# Mutating a minibinder against PhnG

A tryptophan on one of the target's strands lies beneath the binder's helix, at a site that also includes methionines, valines and charged side chains. The target is PhnG, a protein of the phosphonate C-P lyase system from Bacillota, and the binder has 82 residues. All structures and outcomes here come from model predictions, and none from experiment.

Target sequence: MNEEHLRTILHRVNNGILSQLARSVLAASPEVRVIKPPQVGLVMMQARETVENEPFNLGEVLVTECTVALGEATGWGCCLGDDPERAYHLAVLDLALHLGVGPVDGIRAALLAEEERILREDGAEFANIARSRVQFEVLG

Starting binder: MEERVIRLSNNVVLRVRQLSDTEVEAIIELKRSNGSILKAEFPIDRPPEQGFDIAEAIAANHKRLFERVYRARGEPLSEDER

Folding the sequences together gives this model.
Amino acid sequence: MNEEHLRTILHRVNNGILSQLARSVLAASPEVRVIKPPQVGLVMMQARETVENEPFNLGEVLVTECTVALGEATGWGCCLGDDPERAYHLAVLDLALHLGVGPVDGIRAALLAEEERILREDGAEFANIARSRVQFEVLG
Amino acid sequence: MEERVIRLSNNVVLRVRQLSDTEVEAIIELKRSNGSILKAEFPIDRPPEQGFDIAEAIAANHKRLFERVYRARGEPLSEDER
Repeated sequence: MNEEHLRTILHRVNNGILSQLARSVLAASPEVRVIKPPQVGLVMMQARETVENEPFNLGEVLVTECTVALGEATGWGCCLGDDPERAYHLAVLDLALHLGVGPVDGIRAALLAEEERILREDGAEFANIARSRVQFEVLG
Repeated sequence: MEERVIRLSNNVVLRVRQLSDTEVEAIIELKRSNGSILKAEFPIDRPPEQGFDIAEAIAANHKRLFERVYRARGEPLSEDER
């Protein structure tokens, strides 16, 4: 399982599980520092439908982002909406997965279990979807 | 230029591509039961490392995003969305 697959799962994990995982990293590495506190930004969206000819603006979508550091390494997190705790926890997990710090095997196992739950709830064929996702990084 | 395609469900796909060193284009596509494709498009003024991740964070909530589209158009939800 590569890092981008794990990031995809992270964006769909509920806040309770995410908080638990992030706190396990912080317990193992108390020197983690916030270097850019959670801040909200805007992304503008449009929509259109191929059988109808009129695009329209959906307006602004809020995104919260946060940056943390441990030594010279940084972690960055972002999430939909005004959700400072989620952005912080995502930044902590991004840092941990990059460095291999904390209970990384447990974190990976929890994310795999979450992916299986998400696929069951969405009714998707989990095996075909998981194989399709894993294959795609395009180098420029 | 980098491009990434992520299937979010049986009928929803995120397509993200790098437009420049500092810009990413993201498109979330919903294939409706009537065969049409509804696209939510958003440019992100970030390098691909951040832009791809912002796109995925937004796309993780694709059901809410498509509810906003239908509300803005004054249409009822399709049968496959009930």

Each candidate mutates the binder and is compared with the current lead, the best design up to that point.

## E41→I

Problem: Binder E41, on the fourth strand, forms a backbone hydrogen bond with target Q46 and a salt bridge with target R48. What does isoleucine do here?

Solution: The candidate comes out ahead in the prediction and becomes the current lead. The salt bridge goes, the backbone bond stays, and binder F42 and P43 gain contact with target V61 and M44, respectively. Isoleucine favors strands and may steady this pairing.

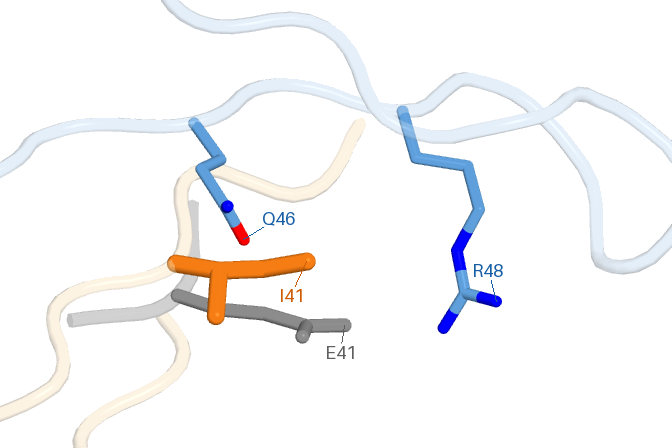
E41→I beside target Q46 and R48, with the old side chain gray, the new one orange and target residues blue. Only one of the repeated predictions is pictured each time, with dashes for its possible hydrogen bonds; the text follows the consensus of the predictions, so the two can differ.

## E56→L

Problem: On the binder's helix, E56 hydrogen-bonds to target T8. How does leucine compare?

Solution: Predicted affinity is about the same, so E56 stays. Leucine rests against target R7, T8 and H11, perhaps just making up for the lost bond.

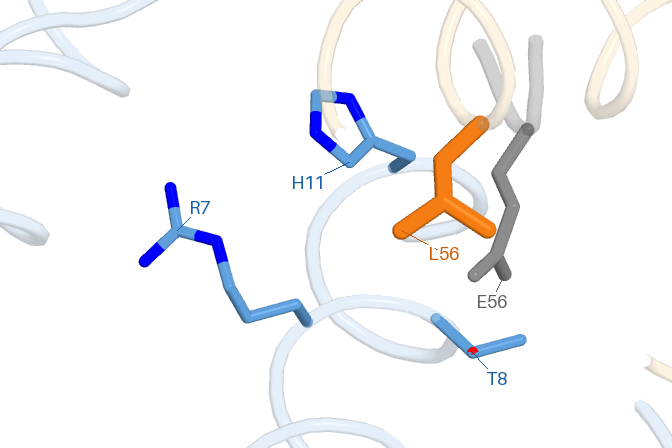
E56→L with target R7, T8 and H11.

## L65→H

Problem: Binder L65, further along the helix, touches target M45. What follows from histidine?

Solution: The modelled interaction gets far weaker, and L65 is kept. No reliable binding arrangement emerges. A polar ring probably suits this oily patch poorly.

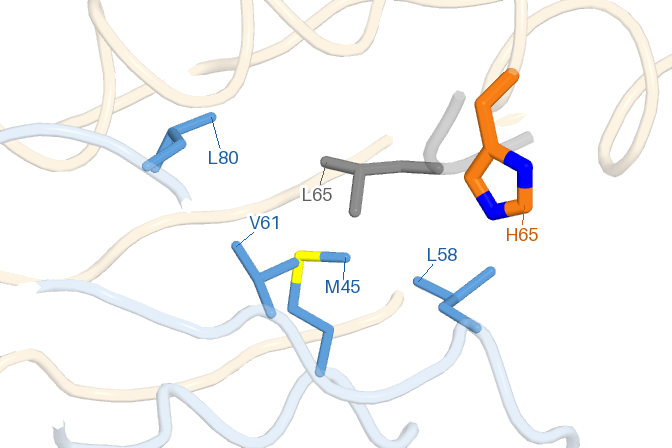
L65→H among target M45, L58, V61 and L80.

## F42→Y and N61→L

Problem: Binder F42 sits against target V43, M45 and V61, while the helix residue N61 touches target L80. How do tyrosine and leucine fare together?

Solution: The pair comes out far behind in the prediction and is dropped. The binder cannot be placed with confidence. Burying tyrosine's hydroxyl could be costly, but either mutation may be responsible.

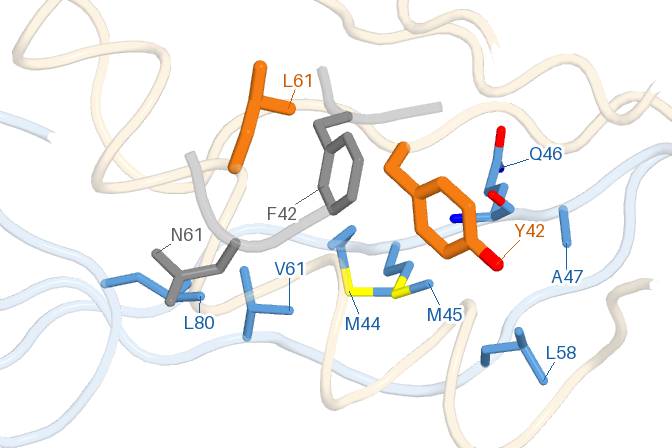
F42→Y and N61→L, overlaid on the earlier pose, near target M45, V61 and L80.

## R4→L and I6→E

Problem: On the binder's first strand, R4 forms a salt bridge with target E4 and touches target F136, while I6 grazes target I129. What is the effect of leucine at 4 and glutamate at 6?

Solution: The predicted effect is positive, and both join the current lead. Each new side chain touches target R131, and E6 forms a salt bridge with it. That charge pairing plausibly helps, though neither mutation is tried alone.

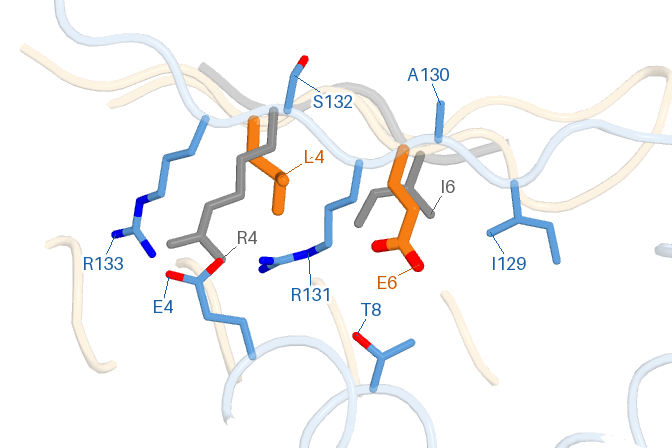
R4→L and I6→E with target E4, I129 and R131.

## E56→L alongside L4 and E6

Problem: Binder E56 now touches target H11 and forms a salt bridge with target R131. How does leucine do in this setting?

Solution: The prediction is essentially level, and the current lead stands. Leucine gives up the bridge and lies against target R7 and H11. Polar and nonpolar contacts seem interchangeable here.

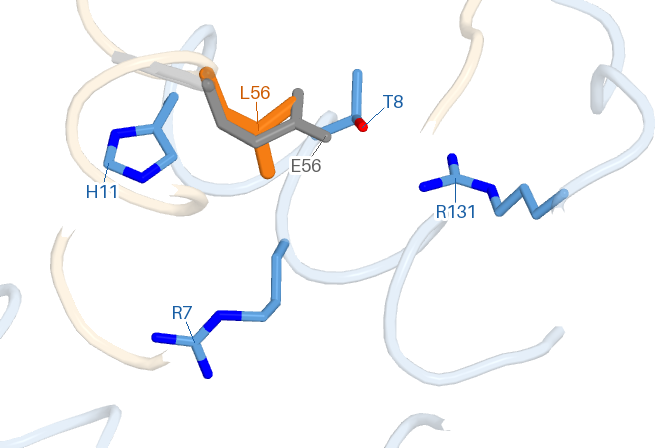
E56→L with target R7, H11 and R131.

## D53→Y

Problem: Binder D53, in the helix, hydrogen-bonds to target H11 and touches target W76 and C78. What happens with tyrosine?

Solution: Predicted affinity falls sharply, so D53 remains. Tyrosine reaches target R7 and G77 as well and bonds to the backbone of W76, but the H11 hydrogen bond disappears. Binder I54 and A57 also lose contacts, suggesting that the ring props the helix away.

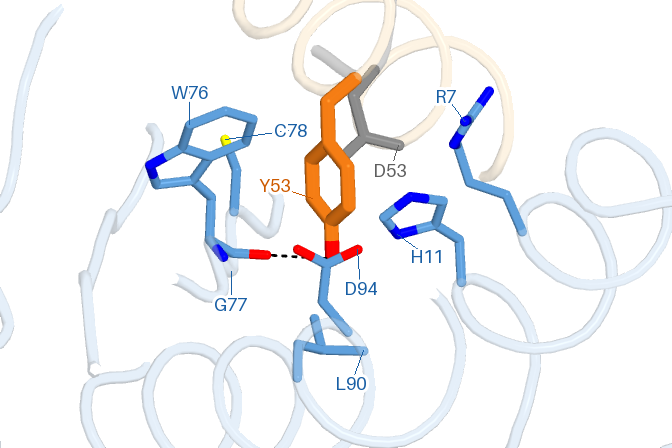
D53→Y with target R7, H11, W76, G77 and C78.

## K39→L and F42→A

Problem: Binder K39 pairs through its backbone with target R48, placing like charges close together, and binder F42 covers target V43, M45 and V61. What do leucine and alanine bring?

Solution: This candidate is predicted to bind more weakly and is set aside. The pose shifts, with L39 meeting target M45 and A47, and A42 bonding to the backbone of target M44. Binder I41 loses its bond to target Q46. The strand may slip without its ring, although the mutations' effects cannot be separated.

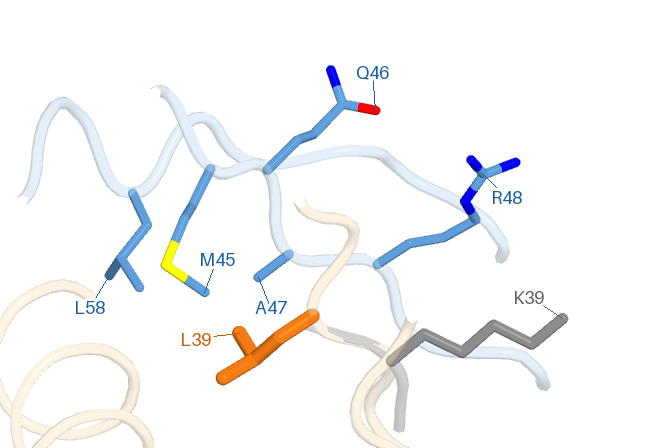
K39→L near target M45, A47 and R48.

## F42→L

Problem: Binder F42 contacts target V43, M45 and V61. How does leucine serve in its place?

Solution: The predicted effect is negative, and F42 is retained. Leucine touches the same residues, while binder P43 loses target M44. The smaller side chain probably fills this hydrophobic space less well.

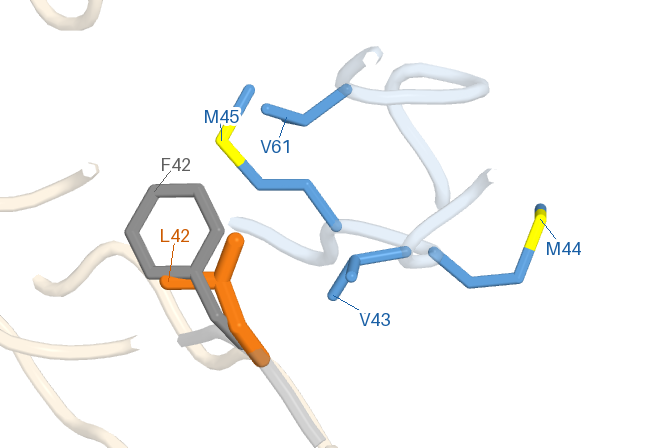
F42→L among target V43, M44, M45 and V61.

## R32→E

Problem: Binder R32, on the third strand, forms a salt bridge with target E49. What does reversing its charge do?

Solution: The modelled interaction gets weaker, so R32 stays. Glutamate finds no lasting partner, and binder S36 loses its hydrogen bond to E49. Repulsion between the acids is a likely cause.

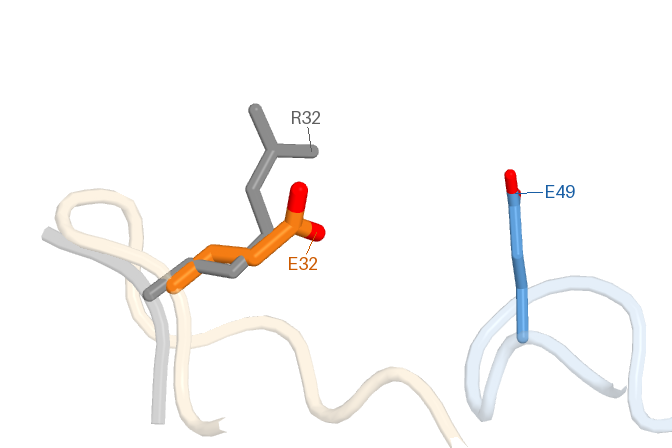
R32→E near target E49.

## R32→V and I41→M

Problem: Binder R32 pairs with target E49, and binder I41 lies against target Q46, bonded to its backbone. How do valine and methionine compare?

Solution: Predicted affinity falls steeply, and neither is kept. The prediction settles on no dependable complex. Losing the charge pair or isoleucine's strand preference could matter, but their shares are unknown.

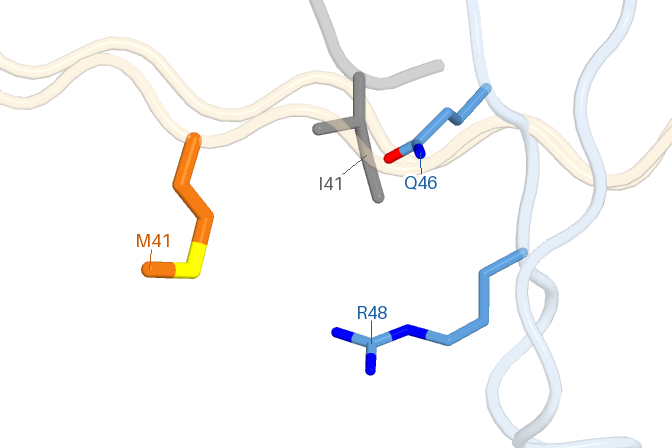
I41→M, overlaid on the earlier pose, beside target Q46 and R48.

## K39→D

Problem: Binder K39 bonds to the backbone of target R48, with their positive charges close together. What changes with aspartate?

Solution: The candidate is predicted to bind more tightly and becomes the current lead. D39 forms a salt bridge with R48, and turning repulsion into attraction probably explains the gain. It comes even though binder R32, S36 and L38 lose contacts with target E49.

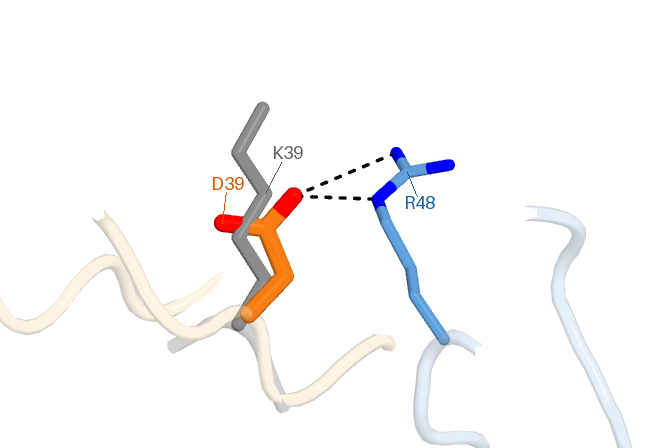
K39→D beside target R48.

## R32→K

Problem: Binder R32 now has no stable contact with the target. What does lysine do there?

Solution: Predicted affinity holds roughly steady, leaving R32 in place. Lysine restores the salt bridge to target E49, and nearby backbone bonds form, while binder P43 loses target Q46. The added contacts bring no evident net benefit.

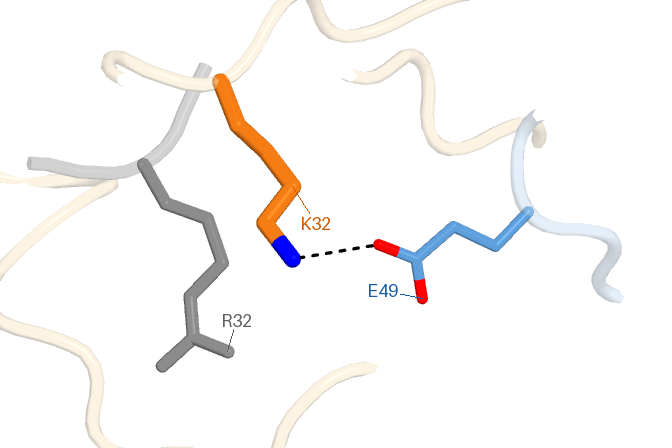
R32→K near target E49.

## I41→Y and N61→I

Problem: Binder I41 nestles against target Q46, R48 and P55, and binder N61 touches target L80. What results from tyrosine and isoleucine?

Solution: The modelled interaction gets much weaker, and the current lead is unchanged. The binder's placement becomes uncertain. Tyrosine may crowd the strand pairing, or the branched isoleucine may disturb the helix. Both candidates altering N61 carry another mutation, so its role is unresolved.

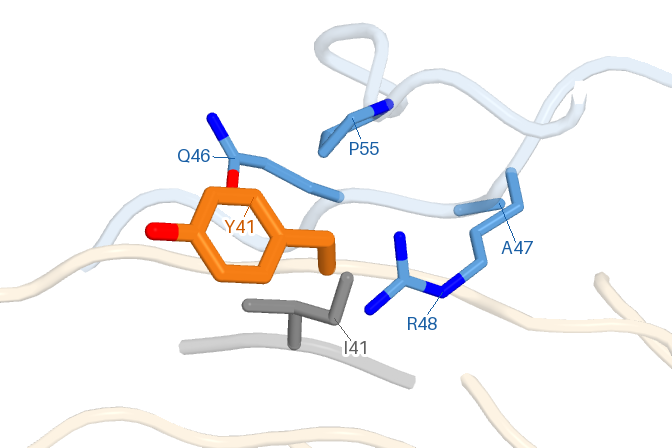
I41→Y, overlaid on the earlier pose, with target Q46, R48 and P55.

## N10→E

Problem: Binder N10, in a loop, touches target E125. What is the effect of glutamate?

Solution: The predicted effect is strongly negative, and N10 stays. No trustworthy pose is found. The new acid may repel E125, or the loop may need a backbone shape that asparagine adopts more easily.

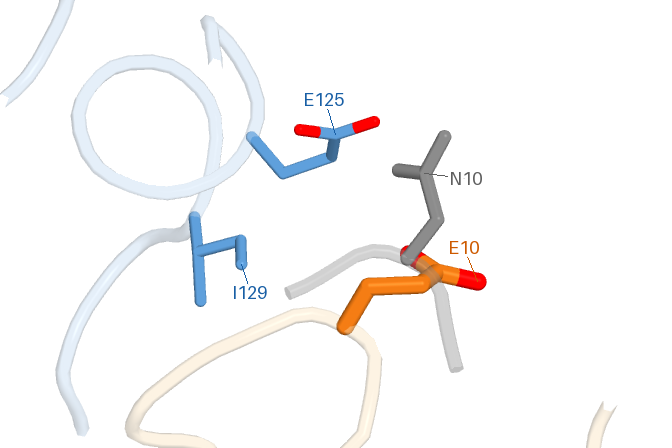
N10→E, overlaid on the earlier pose, near target E125 and I129.

## I41→R

Problem: Binder I41 contacts target Q46, R48 and P55. How does arginine fare?

Solution: It comes out behind in the prediction, so isoleucine is kept. The backbone bond to Q46 survives, but R41 puts positive charge beside R48, and binder D39 loses its salt bridge. Repulsion and lost packing probably both contribute.

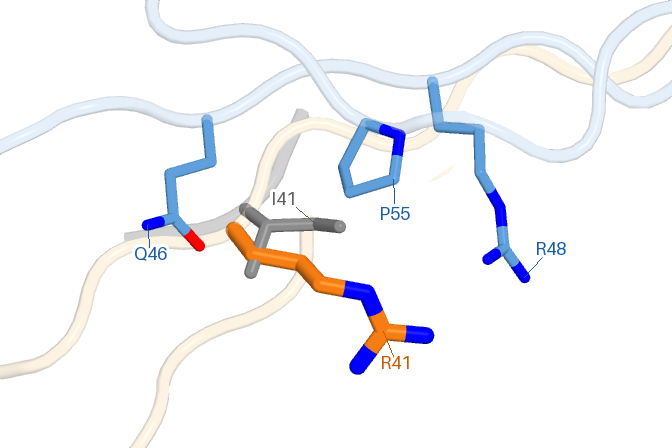
I41→R with target Q46, R48 and P55.

## P43→A

Problem: Binder P43, on the fourth strand, leans on target M44 and Q46. What happens with alanine?

Solution: Predicted affinity falls, and P43 remains. Alanine only brushes target V43 and M44, and the pose shifts, separating binder M1 from target F136 and V138. Proline's rigid ring may supply both packing and strand shape.

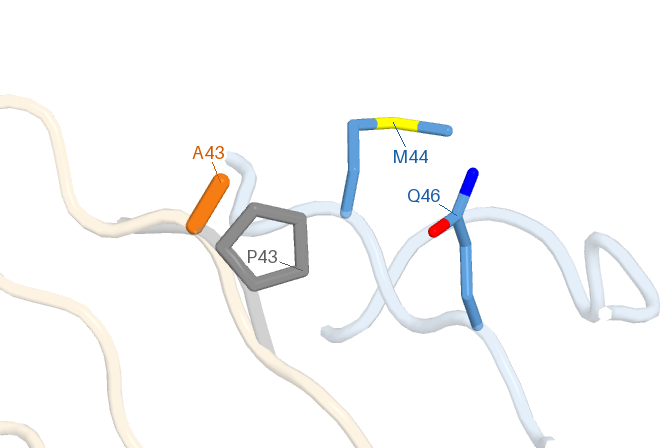
P43→A beside target M44 and Q46.

## R46→S

Problem: Binder R46, in a loop, forms a salt bridge with target E65. How does serine compare?

Solution: The prediction shows little difference, and the current lead stands. Serine makes no persistent contact, the pose moves, and binder M1 again leaves target F136 and V138. Both the bridge and these terminal contacts appear dispensable.

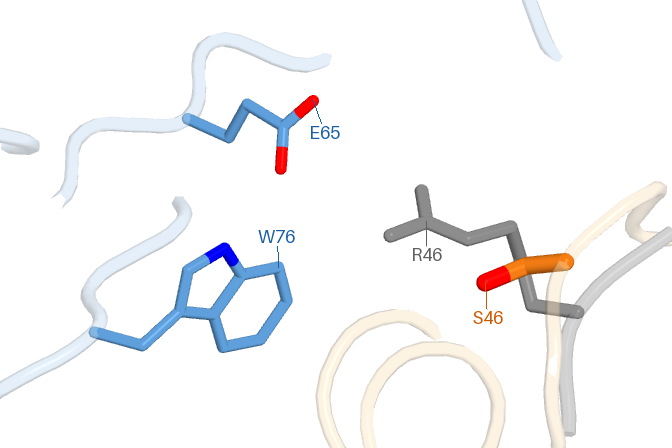
R46→S near target E65 and W76.

## R68→Y

Problem: Binder R68, late in the helix, touches target M45. What does tyrosine do here?

Solution: The candidate is predicted to bind more weakly and is not kept. Tyrosine still meets M45, but binder L65 loses target M45 and L80. Despite new polar contacts elsewhere, the ring may displace more valuable hydrophobic packing.

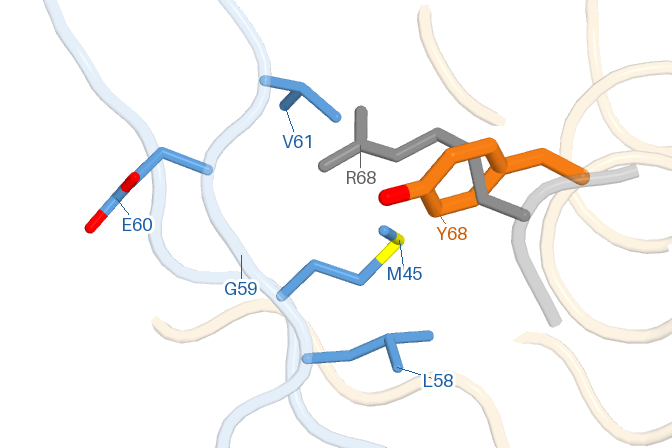
R68→Y with target M45, L58 and V61.

## The final design

The best design overall carries E41→I, R4→L, I6→E and K39→D. It comes out far ahead of the start in the prediction, with a confidently modelled interface.

Final binder: MEELVERLSNNVVLRVRQLSDTEVEAIIELKRSNGSILDAIFPIDRPPEQGFDIAEAIAANHKRLFERVYRARGEPLSEDER

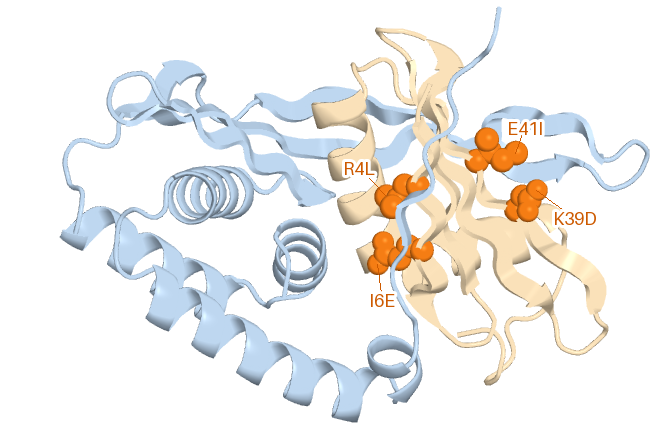
The final complex, with the target pale blue, the binder pale orange and side chains that differ from the start as orange spheres.

## What the predictions favor

The binder's fourth strand pairs with the target around Q46, its first strand runs along target S132 to F136, and its helix covers target H11, W76 and C78. Against the hydrophobic patch around target V43, M45 and L80, the predictions favor phenylalanine at binder position 42 and leucine at 65. They also favor isoleucine at 41, proline at 43 and arginine over tyrosine at 68.

Target R48 is best met by aspartate at binder position 39. Glutamate at 6 faces target R131, though it is supported only together with leucine at 4. Aspartate at 53 suits target H11. Binder positions 46 and 56 tolerate the substitutions tried, and 32 accepts either arginine or lysine.

The predictions argue against like charges near target R48, E49 or E125, histidine at binder position 65, a smaller side chain at 42, and tyrosine at 53 or 68, even where it adds contacts.